Mutating a minibinder against a Propionibacterium peroxiredoxin

Target, a thioredoxin-dependent peroxiredoxin from Propionibacterium: MTFLTDGDPAPEVALPDADGQTVRLSDHRSRTVVLYFYPAALTPGCTTQAVDFTGQVEAFAEAGVDVIGVSPDTPDRLAEFRERKNLAVTLLADPDHEAIDAYGVWGERMIYGKKITGLIRSTFVIDVDADGAGTVRRAMYNVRAKGHVERIARELGIG

Starting design, an 84-residue minibinder: NKLKKLLDELLKVAKKNSDDKEFVEELQKDIDKFKESYGVASKRENIYRLWILIEYGMFAMEQGNDWAKRFWKIIEKIIDIVQQ

Computed backbone of the complex, before any changes:
């Protein structure tokens, strides 16, 4: 398990979206990407996070920021998530844990005194250069879903 | 079996105590899926299903519901079975 820190090269992401189309981090040239990891589509906290990002997606885009969510769900489950919650953020499927492992977001967590192993809700602010190489500007491990989007928007000077 | 009984108990606590109809309806669906899959699913799938329940527990605790601690205690027992 390797944690990323601010300034690290961002591992490539090449994963299917809800429609089965491969989306690559390296294709977001000269943009900032908010790449967030969440445990499971259609659960309350994950829904709050995705809906809050959706509400800000145009403001993020105007500031040169793309928002991408990654979870271990299948593309079909993500399509259901998008439809039922009217989401506008890009959702990527990682059932094989390719990006999850590369970003070090699988590990031990302490939740209300109980030690459990699983996905660590995390967010990375990544600057992608003109050649498609990503650099981590901010690595945020073990974040809360509630209020998170407002925090990210504030840190990026959005809204 | 032991897991199915705990899942039934978890749902019963939510049905008896929660005013949030959507919470109960979605929890029911997710519990039913877990009951169907547990004996035949991979360990990774079972961990994924467990995390779905953990998300419901965290949500109930964050809302400050009186019944949330009881709900979470059942989730703790489910964690012990699934992660053994």
């Amino acid at each position: 398990m390797t944690f990323l820190t601010d300034g690290d090269p961002a591992p490539e992401v090449a994963l299917p979206d809800a429609d089965g189309q491969t989306v690559r981090l390296s294709d977001h040239r000269s943009r900032t990407v908010v790449l967030y990891f969440y445990p499971a589509a259609l659960t309350p906290g994950c829904t709050t996070q995705a809906v809050d990002f959706t509400g800000q997606v145009e403001a993020f885009a105007e500031a040169g920021v793309d928002v991408i969510g990654v979870s271990p769900d299948t593309p079909d489950r993500l399509a259901e998530f998008r439809e039922r919650k009217n989401l506008a953020v890009t959702l990527l499927a990682d059932p094989d844990h390719e990006a999850i492992d590369a970003y070090g977001v699988w590990g031990e967590r302490m939740i209300y005194g109980k030690k459990i192993t699983g996905l660590i809700r995390s967010t990375f602010v990544i600057d992608v250069d003109a050649d498609g190489a990503g650099t981590v500007r901010r690595a945020m491990y073990n974040v809360r879903a509630k209020g998170h989007v407002e925090r990210i928007a504030r840190e990026l000077g959005i809204g | 079996n032991k897991l199915k009984k705990l899942l039934d108990e978890l749902l019963k606590v939510a049905k008896k105590n929660s005013d949030d109809k959507e919470f109960v309806e979605e929890l029911q669906k997710d519990i039913d899926k877990f009951k169907e899959s547990y004996g035949v699913a991979s360990k990774r799938e079972n961990i994924y299903r467990l995390w779905i329940l953990i998300e419901y527990g965290m949500f109930a605790m964050e809302q400050g519901n009186d019944w949330a601690k009881r709900f979470w205690k059942i989730i703790e027992k489910i964690i012990d079975i699934v992660q053994q």

The binder's helix 3 lies across the target's P39, A40, T43 and P44 and a strand-rich patch including W106, I111 and I116. Helix 2 faces the target's basic R77, R84 and K85, while helix 4 meets the stretch from I111 to T117.

All structures and outcomes here come from computed predictions, and no affinity has been measured. Each trial mutates the binder and is compared with the parent, the best design so far.

Trial 1. Q: The binder's K29, in helix 2, sits near the target's R84, positive beside positive. What does K29->Q do? A: Predicted binding is about the same, and the parent stays. Q29 hydrogen-bonds to R84, but exchanging an apparent repulsion for this bond seems to be worth little.

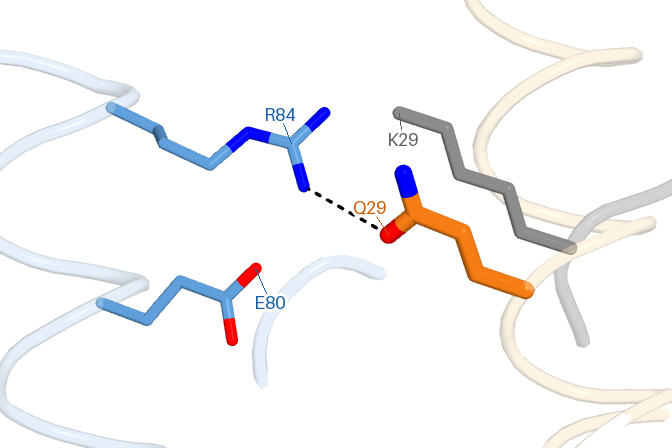
K29->Q near the target's E80 and R84, with the old side chain gray, the new one orange and target residues blue. Here and below, any dashes link polar atoms that lie close in one sampled model; the discussion ignores those that don't recur across predictions.

Trial 2. Q: I54, in helix 3, rests against the target's I116. How does I54->T fare? A: It is predicted to weaken binding and is dropped. T54 still reaches I116, but a smaller side chain bearing a hydroxyl is probably a poorer partner for that hydrocarbon surface.

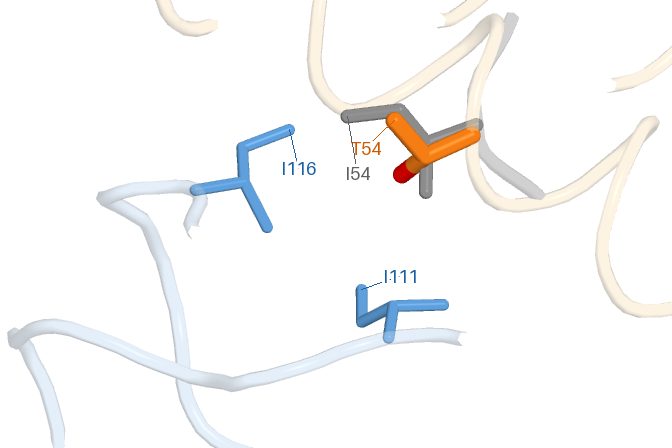
I54->T with the target's I111 and I116.

Trial 3. Q: The binder's R44 grazes the target's P95, D96 and H97. Its Y48 lies against the target's A40, P72 and D73, hydrogen-bonding to D73, and its E76 leans on the target's K114. What follows from R44->D, Y48->I and E76->I? A: A predicted loss, so none is kept. I76 still meets K114, but D44 and I48 have no lasting hold on the target. Losing the tyrosine's ring and hydroxyl is a plausible cause, though any of the mutations could contribute.

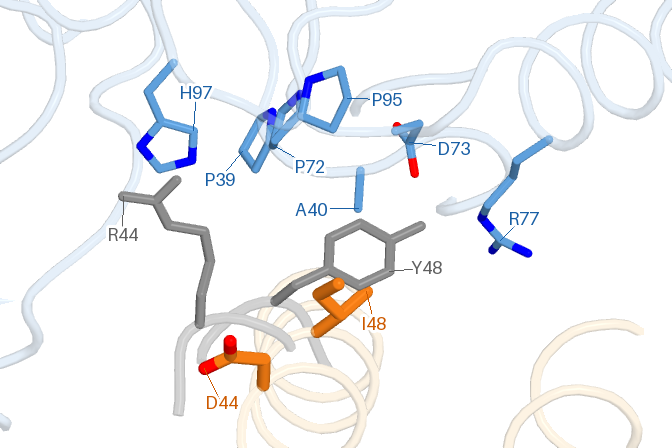
Y48->I and R44->D, with target residues including A40, P72, D73, P95 and H97.

Trial 4. Q: In helix 4, E76 touches the target's K114 and D80 forms a salt bridge with it. What about E76->M with D80->Y? A: The variant ranks lower and is set aside. M76 stays against the lysine, while Y80 finds no regular partner. Removing both negative charges beside K114 probably costs more than nonpolar contact returns.

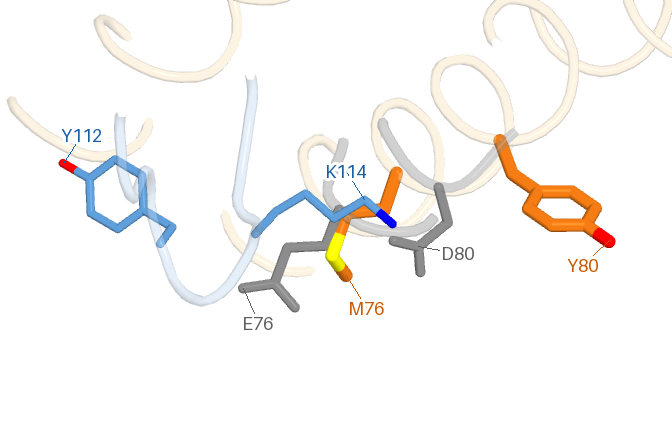
E76->M and D80->Y with the target's Y112 and K114.

Trial 5. Q: Q83, near the end of helix 4, hydrogen-bonds to the backbone of the target's T117. What is the effect of Q83->M? A: It is predicted to strengthen binding, and M83 enters the parent. The methionine only brushes the target's I116 and T117, while the binder's Y48 adds a hydrogen bond to the target's R77. A nonpolar side chain may suit the edge of I116, but such light contact does not fully explain the gain.

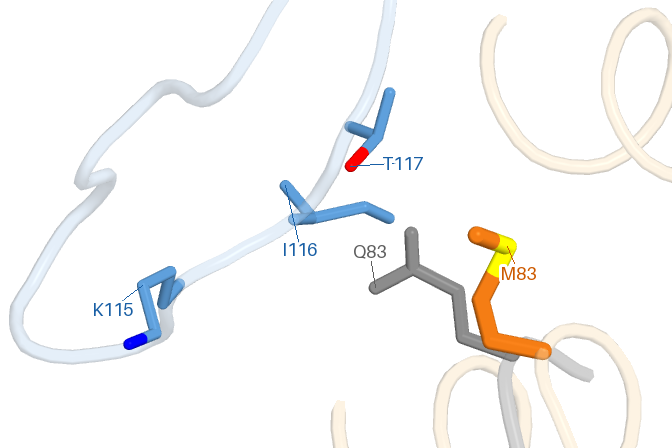
Q83->M with the target's K115, I116 and T117.

Trial 6. Q: K16, in helix 1, makes no lasting contact with the target. Does K16->N matter? A: Predicted binding is essentially unchanged, and K16 stays. The asparagine is also out of contact, as fits a position away from the interface.

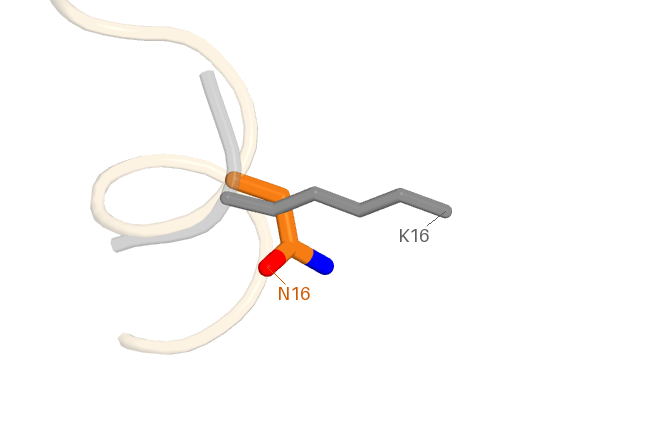
K16->N, with no target residue near enough to draw.

Trial 7. Q: W51, in helix 3, covers the target's R109, I111, I116, T117 and G118 and hydrogen-bonds to the T117 backbone. What happens with W51->E? A: The variant ranks about level with the parent and is not adopted. E51 touches the target's P39 and forms a salt bridge with R109, while the binder's Y48 loses its bond to the target's R77. The new charge pair may offset the loss of the broad ring.

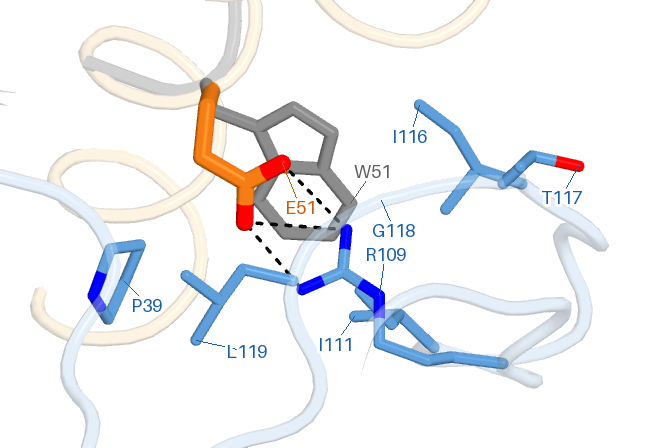
W51->E with target residues including P39, R109, I111, I116 and T117.

Trial 8. Q: The binder's K29 is near the target's R84, and its E76 lies against the target's K114. How do K29->Y and E76->Q fare together? A: Predicted binding is much weaker, and both are discarded. Y29 only skims the target's R77 and E80, and Q76 its Y112 and K114. Trial 1 suggests that lysine 29 is dispensable, so either the tyrosine's bulk or the lost charge at 76 may be responsible.

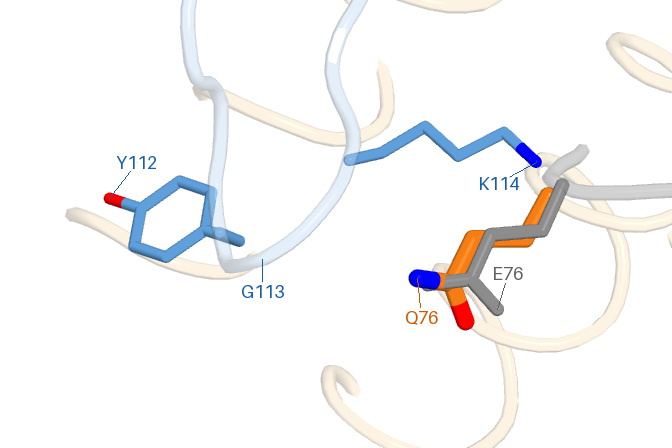
E76->Q with the target's Y112, G113 and K114.

Trial 9. Q: E22, in helix 2, forms a salt bridge with the target's K85. What does E22->H change? A: There is no clear predicted gain or loss, so E22 remains. H22 hydrogen-bonds to the same lysine, which suggests that a polar partner is enough here.

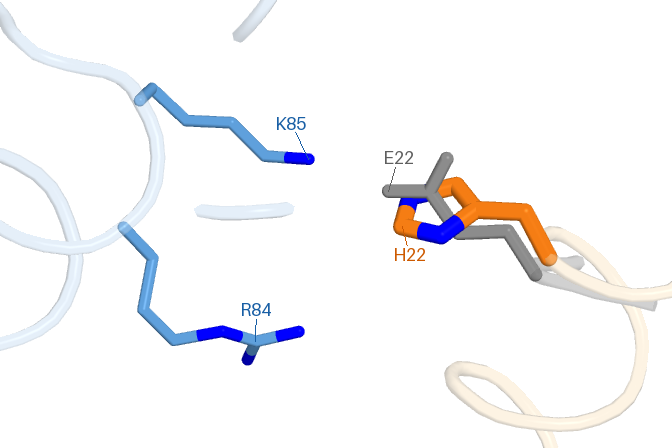
E22->H with the target's R84 and K85.

Trial 10. Q: The binder's D30 pairs with the target's R77, its loop residue V40 is clear of the target, and its M58 touches the target's I111. What comes of D30->E, V40->T and M58->E? A: The set is expected to enhance affinity, and all three join the parent. E30 keeps the salt bridge, and T40 remains out of contact. E58 retains I111 and adds a salt bridge to the target's R109, while the binder's Y56 hydrogen-bonds to the backbone of the target's L42. Glutamate can offer both a short hydrocarbon stem and a charged tip, which may help at 58, but its share is not isolated.

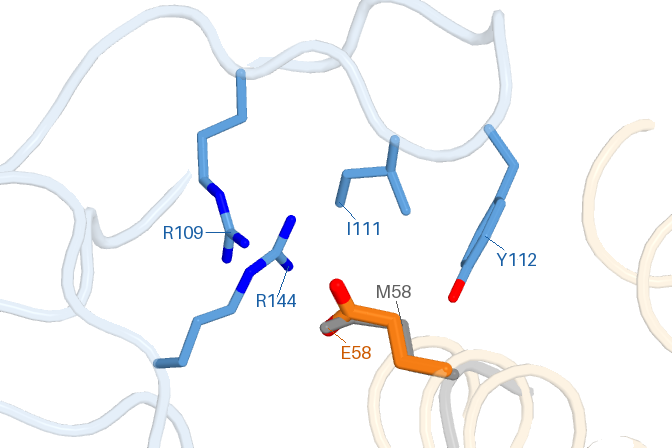
M58->E with the target's R109, I111, Y112 and R144.

Trial 11. Q: The binder's E26 forms a salt bridge with the target's R84. Its Y48 lies against the target's P72 and D73 and hydrogen-bonds to D73 and R77. What do E26->S and Y48->I do? A: They bring a large predicted loss and are rejected. Neither replacement holds on to the target, and the bond from the binder's Y56 to the target's L42 disappears. Serine is probably too short to reach the arginine, and isoleucine lacks tyrosine's reach and hydroxyl. Their separate costs are unknown.

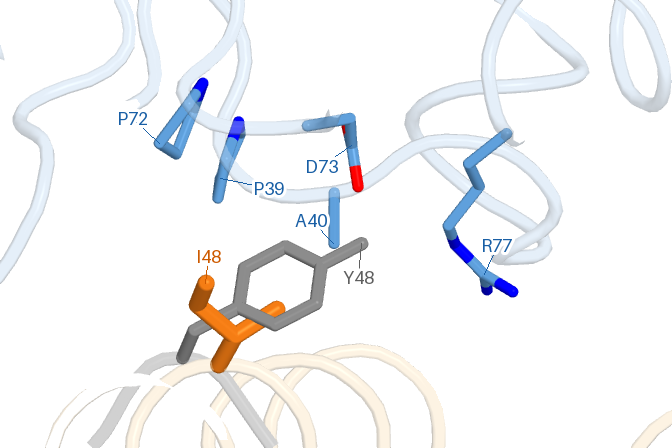
Y48->I with the target's P39, A40, P72, D73 and R77.

Trial 12. Q: M61, in helix 3, sits against the target's Y112. How does M61->Y compare? A: It is expected to reduce affinity, so M61 stays. Y61 touches the same tyrosine, and the contacts offer no clear explanation. A flexible methionine may fit against that ring more easily than a second rigid ring does.

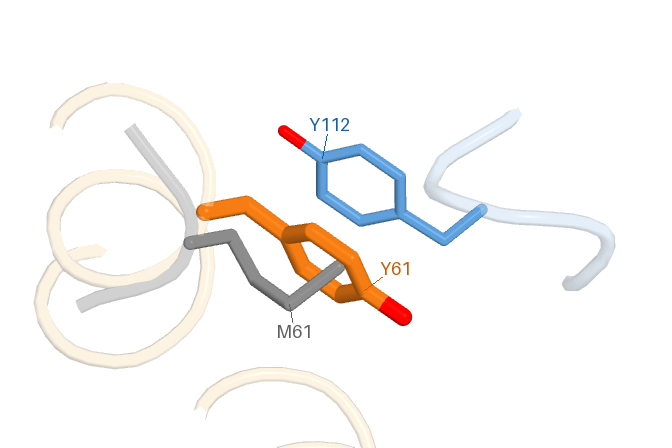
M61->Y with the target's Y112.

Trial 13. Q: In helix 3, I47 touches the target's W106, I52 touches its T43, and E58 meets its I111 and pairs with R109. What results from I47->V, I52->L and E58->K? A: Predicted binding is weaker, and the parent stands. V47 falls out of contact, though L52 reaches the target's A40 as well as T43. K58 keeps I111 but gives up the salt bridge and puts a positive charge near the target's R121. Both the charge reversal and the shortening at 47 are plausible costs.

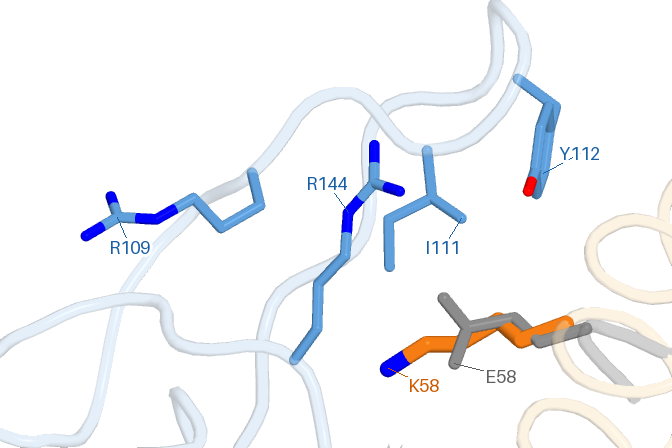
E58->K with the target's R109, I111, Y112 and R144.

Trial 14. Q: The binder's E22 and E26 pair with the target's K85 and R84 respectively, and its I52 rests on the target's T43. What about E22->D, E26->D and I52->T? A: The combination ranks lower and is not kept. D22 loses its partner, but D26 bridges to both R84 and K85, and T52 still touches T43. With both basic residues still paired, reduced nonpolar surface at 52 is one possible cause. The binder's E76 also slips off the target's K114.

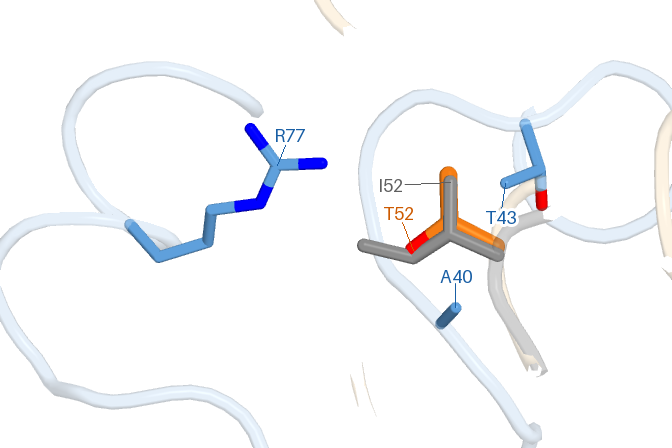
I52->T with the target's A40, T43 and R77.

Trial 15. Q: The binder's L50 makes glancing contact with the target's I116, and its E76 lies along the target's K114. What is the result of L50->F with E76->I? A: The pair is predicted to weaken binding greatly and is dropped. F50 settles against I116, while I76 hardly reaches K114. Every replacement of E76 so far accompanies a predicted loss, hinting that its charge matters. It never changes alone, however, and the phenylalanine could be crowding the interface.

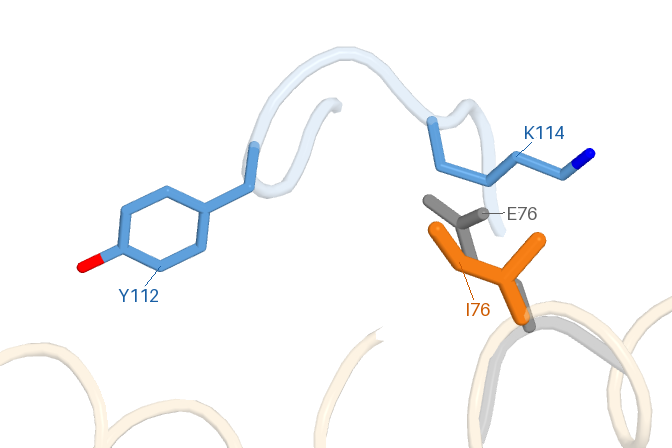
E76->I with the target's Y112 and K114.

Trial 16. Q: In the current parent, I54 only grazes the target's I111 and I116. What does I54->T do in this setting? A: It ranks far lower, and I54 is retained. T54 contacts I116, but the binder's W51 loses the target's I111 and its Y48 loses the target's P72. Taken with trial 2, this suggests that isoleucine helps seat its neighbors in addition to making its own contact.

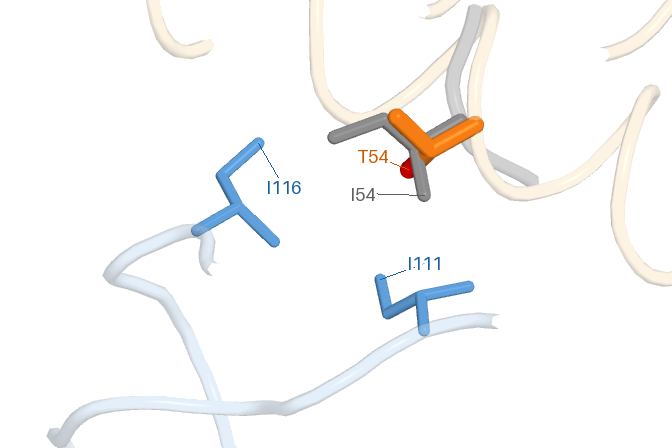
I54->T beside the target's I111 and I116.

Trial 17. Q: The binder's E25, in helix 2, is out of contact, while its W51 spans the target's R109, I111 and I116 through G118 and bonds to the T117 backbone. How do E25->D and W51->E fare? A: They give a predicted gain, and both are carried forward. D25 remains out of contact. E51 lies against the target's P39, G118 and L119 and hydrogen-bonds to the L119 backbone. The binder's R44, I52 and I54 gain contact with the target's H97, A40 and I116 respectively, though its Y56 loses the bond to L42. Removing the bulky ring may let helix 3 settle closer. Since W51->E alone is neutral in trial 7, the gain may depend on D25 or on the mutations from trial 10.

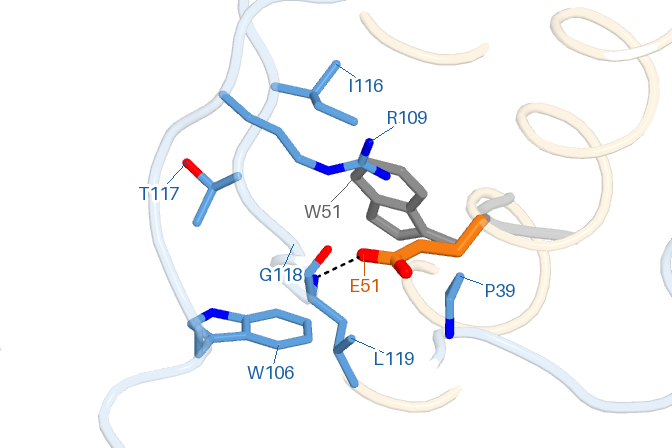
W51->E with target residues including P39, R109, G118 and L119.

Trial 18. Q: The binder's R44, in helix 3, now touches the target's H97 and hydrogen-bonds to its D96 backbone. What does R44->E do? A: Predicted binding is weaker, so R44 stays. E44 loses both contacts. The binder's E51 gains a salt bridge to the target's R109 but lets go of G118 and the L119 backbone, and its I52 leaves the target's A40. Arginine probably anchors this end of the helix, whereas glutamate cannot donate a hydrogen bond to a backbone carbonyl.

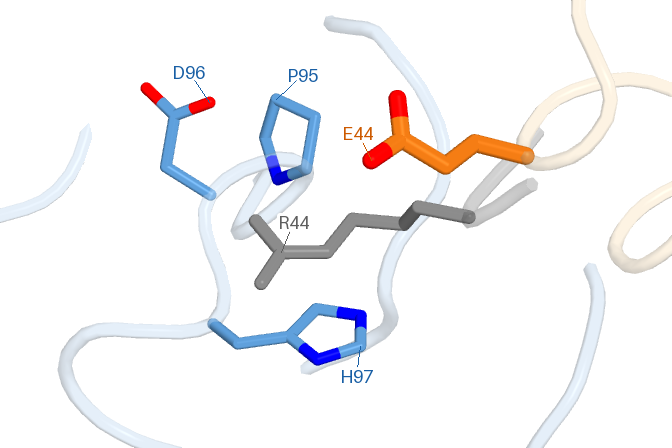
R44->E with the target's P95, D96 and H97.

The best design overall comes from trial 17 and carries E25->D, D30->E, V40->T, W51->E, M58->E and Q83->M. It ranks far higher than the start, with a confidently predicted interface. In it, M83 rests against the target's I116 and T117, and E58 touches the target's I111 without the earlier bridge to R109.

Final design: NKLKKLLDELLKVAKKNSDDKEFVDELQKEIDKFKESYGTASKRENIYRLEILIEYGEFAMEQGNDWAKRFWKIIEKIIDIVMQ

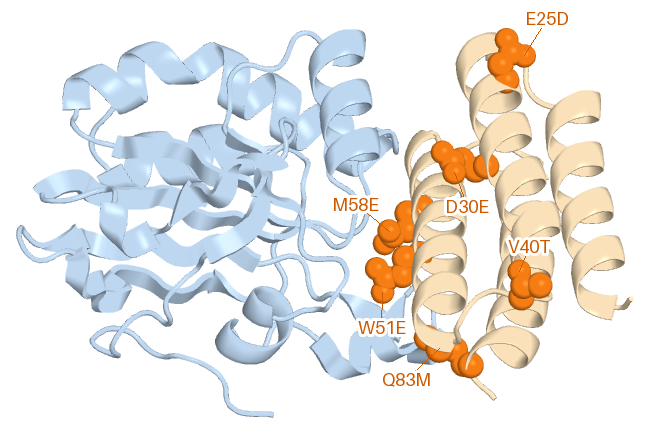
The final complex, with the target pale blue, the binder pale orange and side chains that differ from the start shown as orange spheres.

What does this target want from a binder? The predictions favor nonpolar side chains around the target's I116 and Y112: isoleucine over threonine at binder position 54, methionine over glutamine at 83, and methionine over tyrosine at 61. They also favor arginine over glutamate at 44, facing the target's D96 and H97. Each of these preferences rests on a single mutation.

Grouped mutations suggest, less firmly, keeping the binder's Y48 for the target's P72, D73 and R77, its I47 for W106, and its I52 for A40 and T43. They likewise support acids at binder positions 26, 30, 76 and 80, facing the target's R84, R77 and K114, and glutamates at 51 and 58, with the benefit at 51 depending on context. The binder's E55, Y56, F59, W72 and I79 also contribute contacts but are untested, while positions 16, 22 and 29 tolerate the polar swaps tried singly.

The predictions argue against threonine at 54, an acid at 44 or tyrosine at 61 and, more tentatively, against isoleucine at 48, lysine at 58 or removing the acids beside the target's K114. An added salt bridge or hydrogen bond does not by itself ensure stronger predicted binding.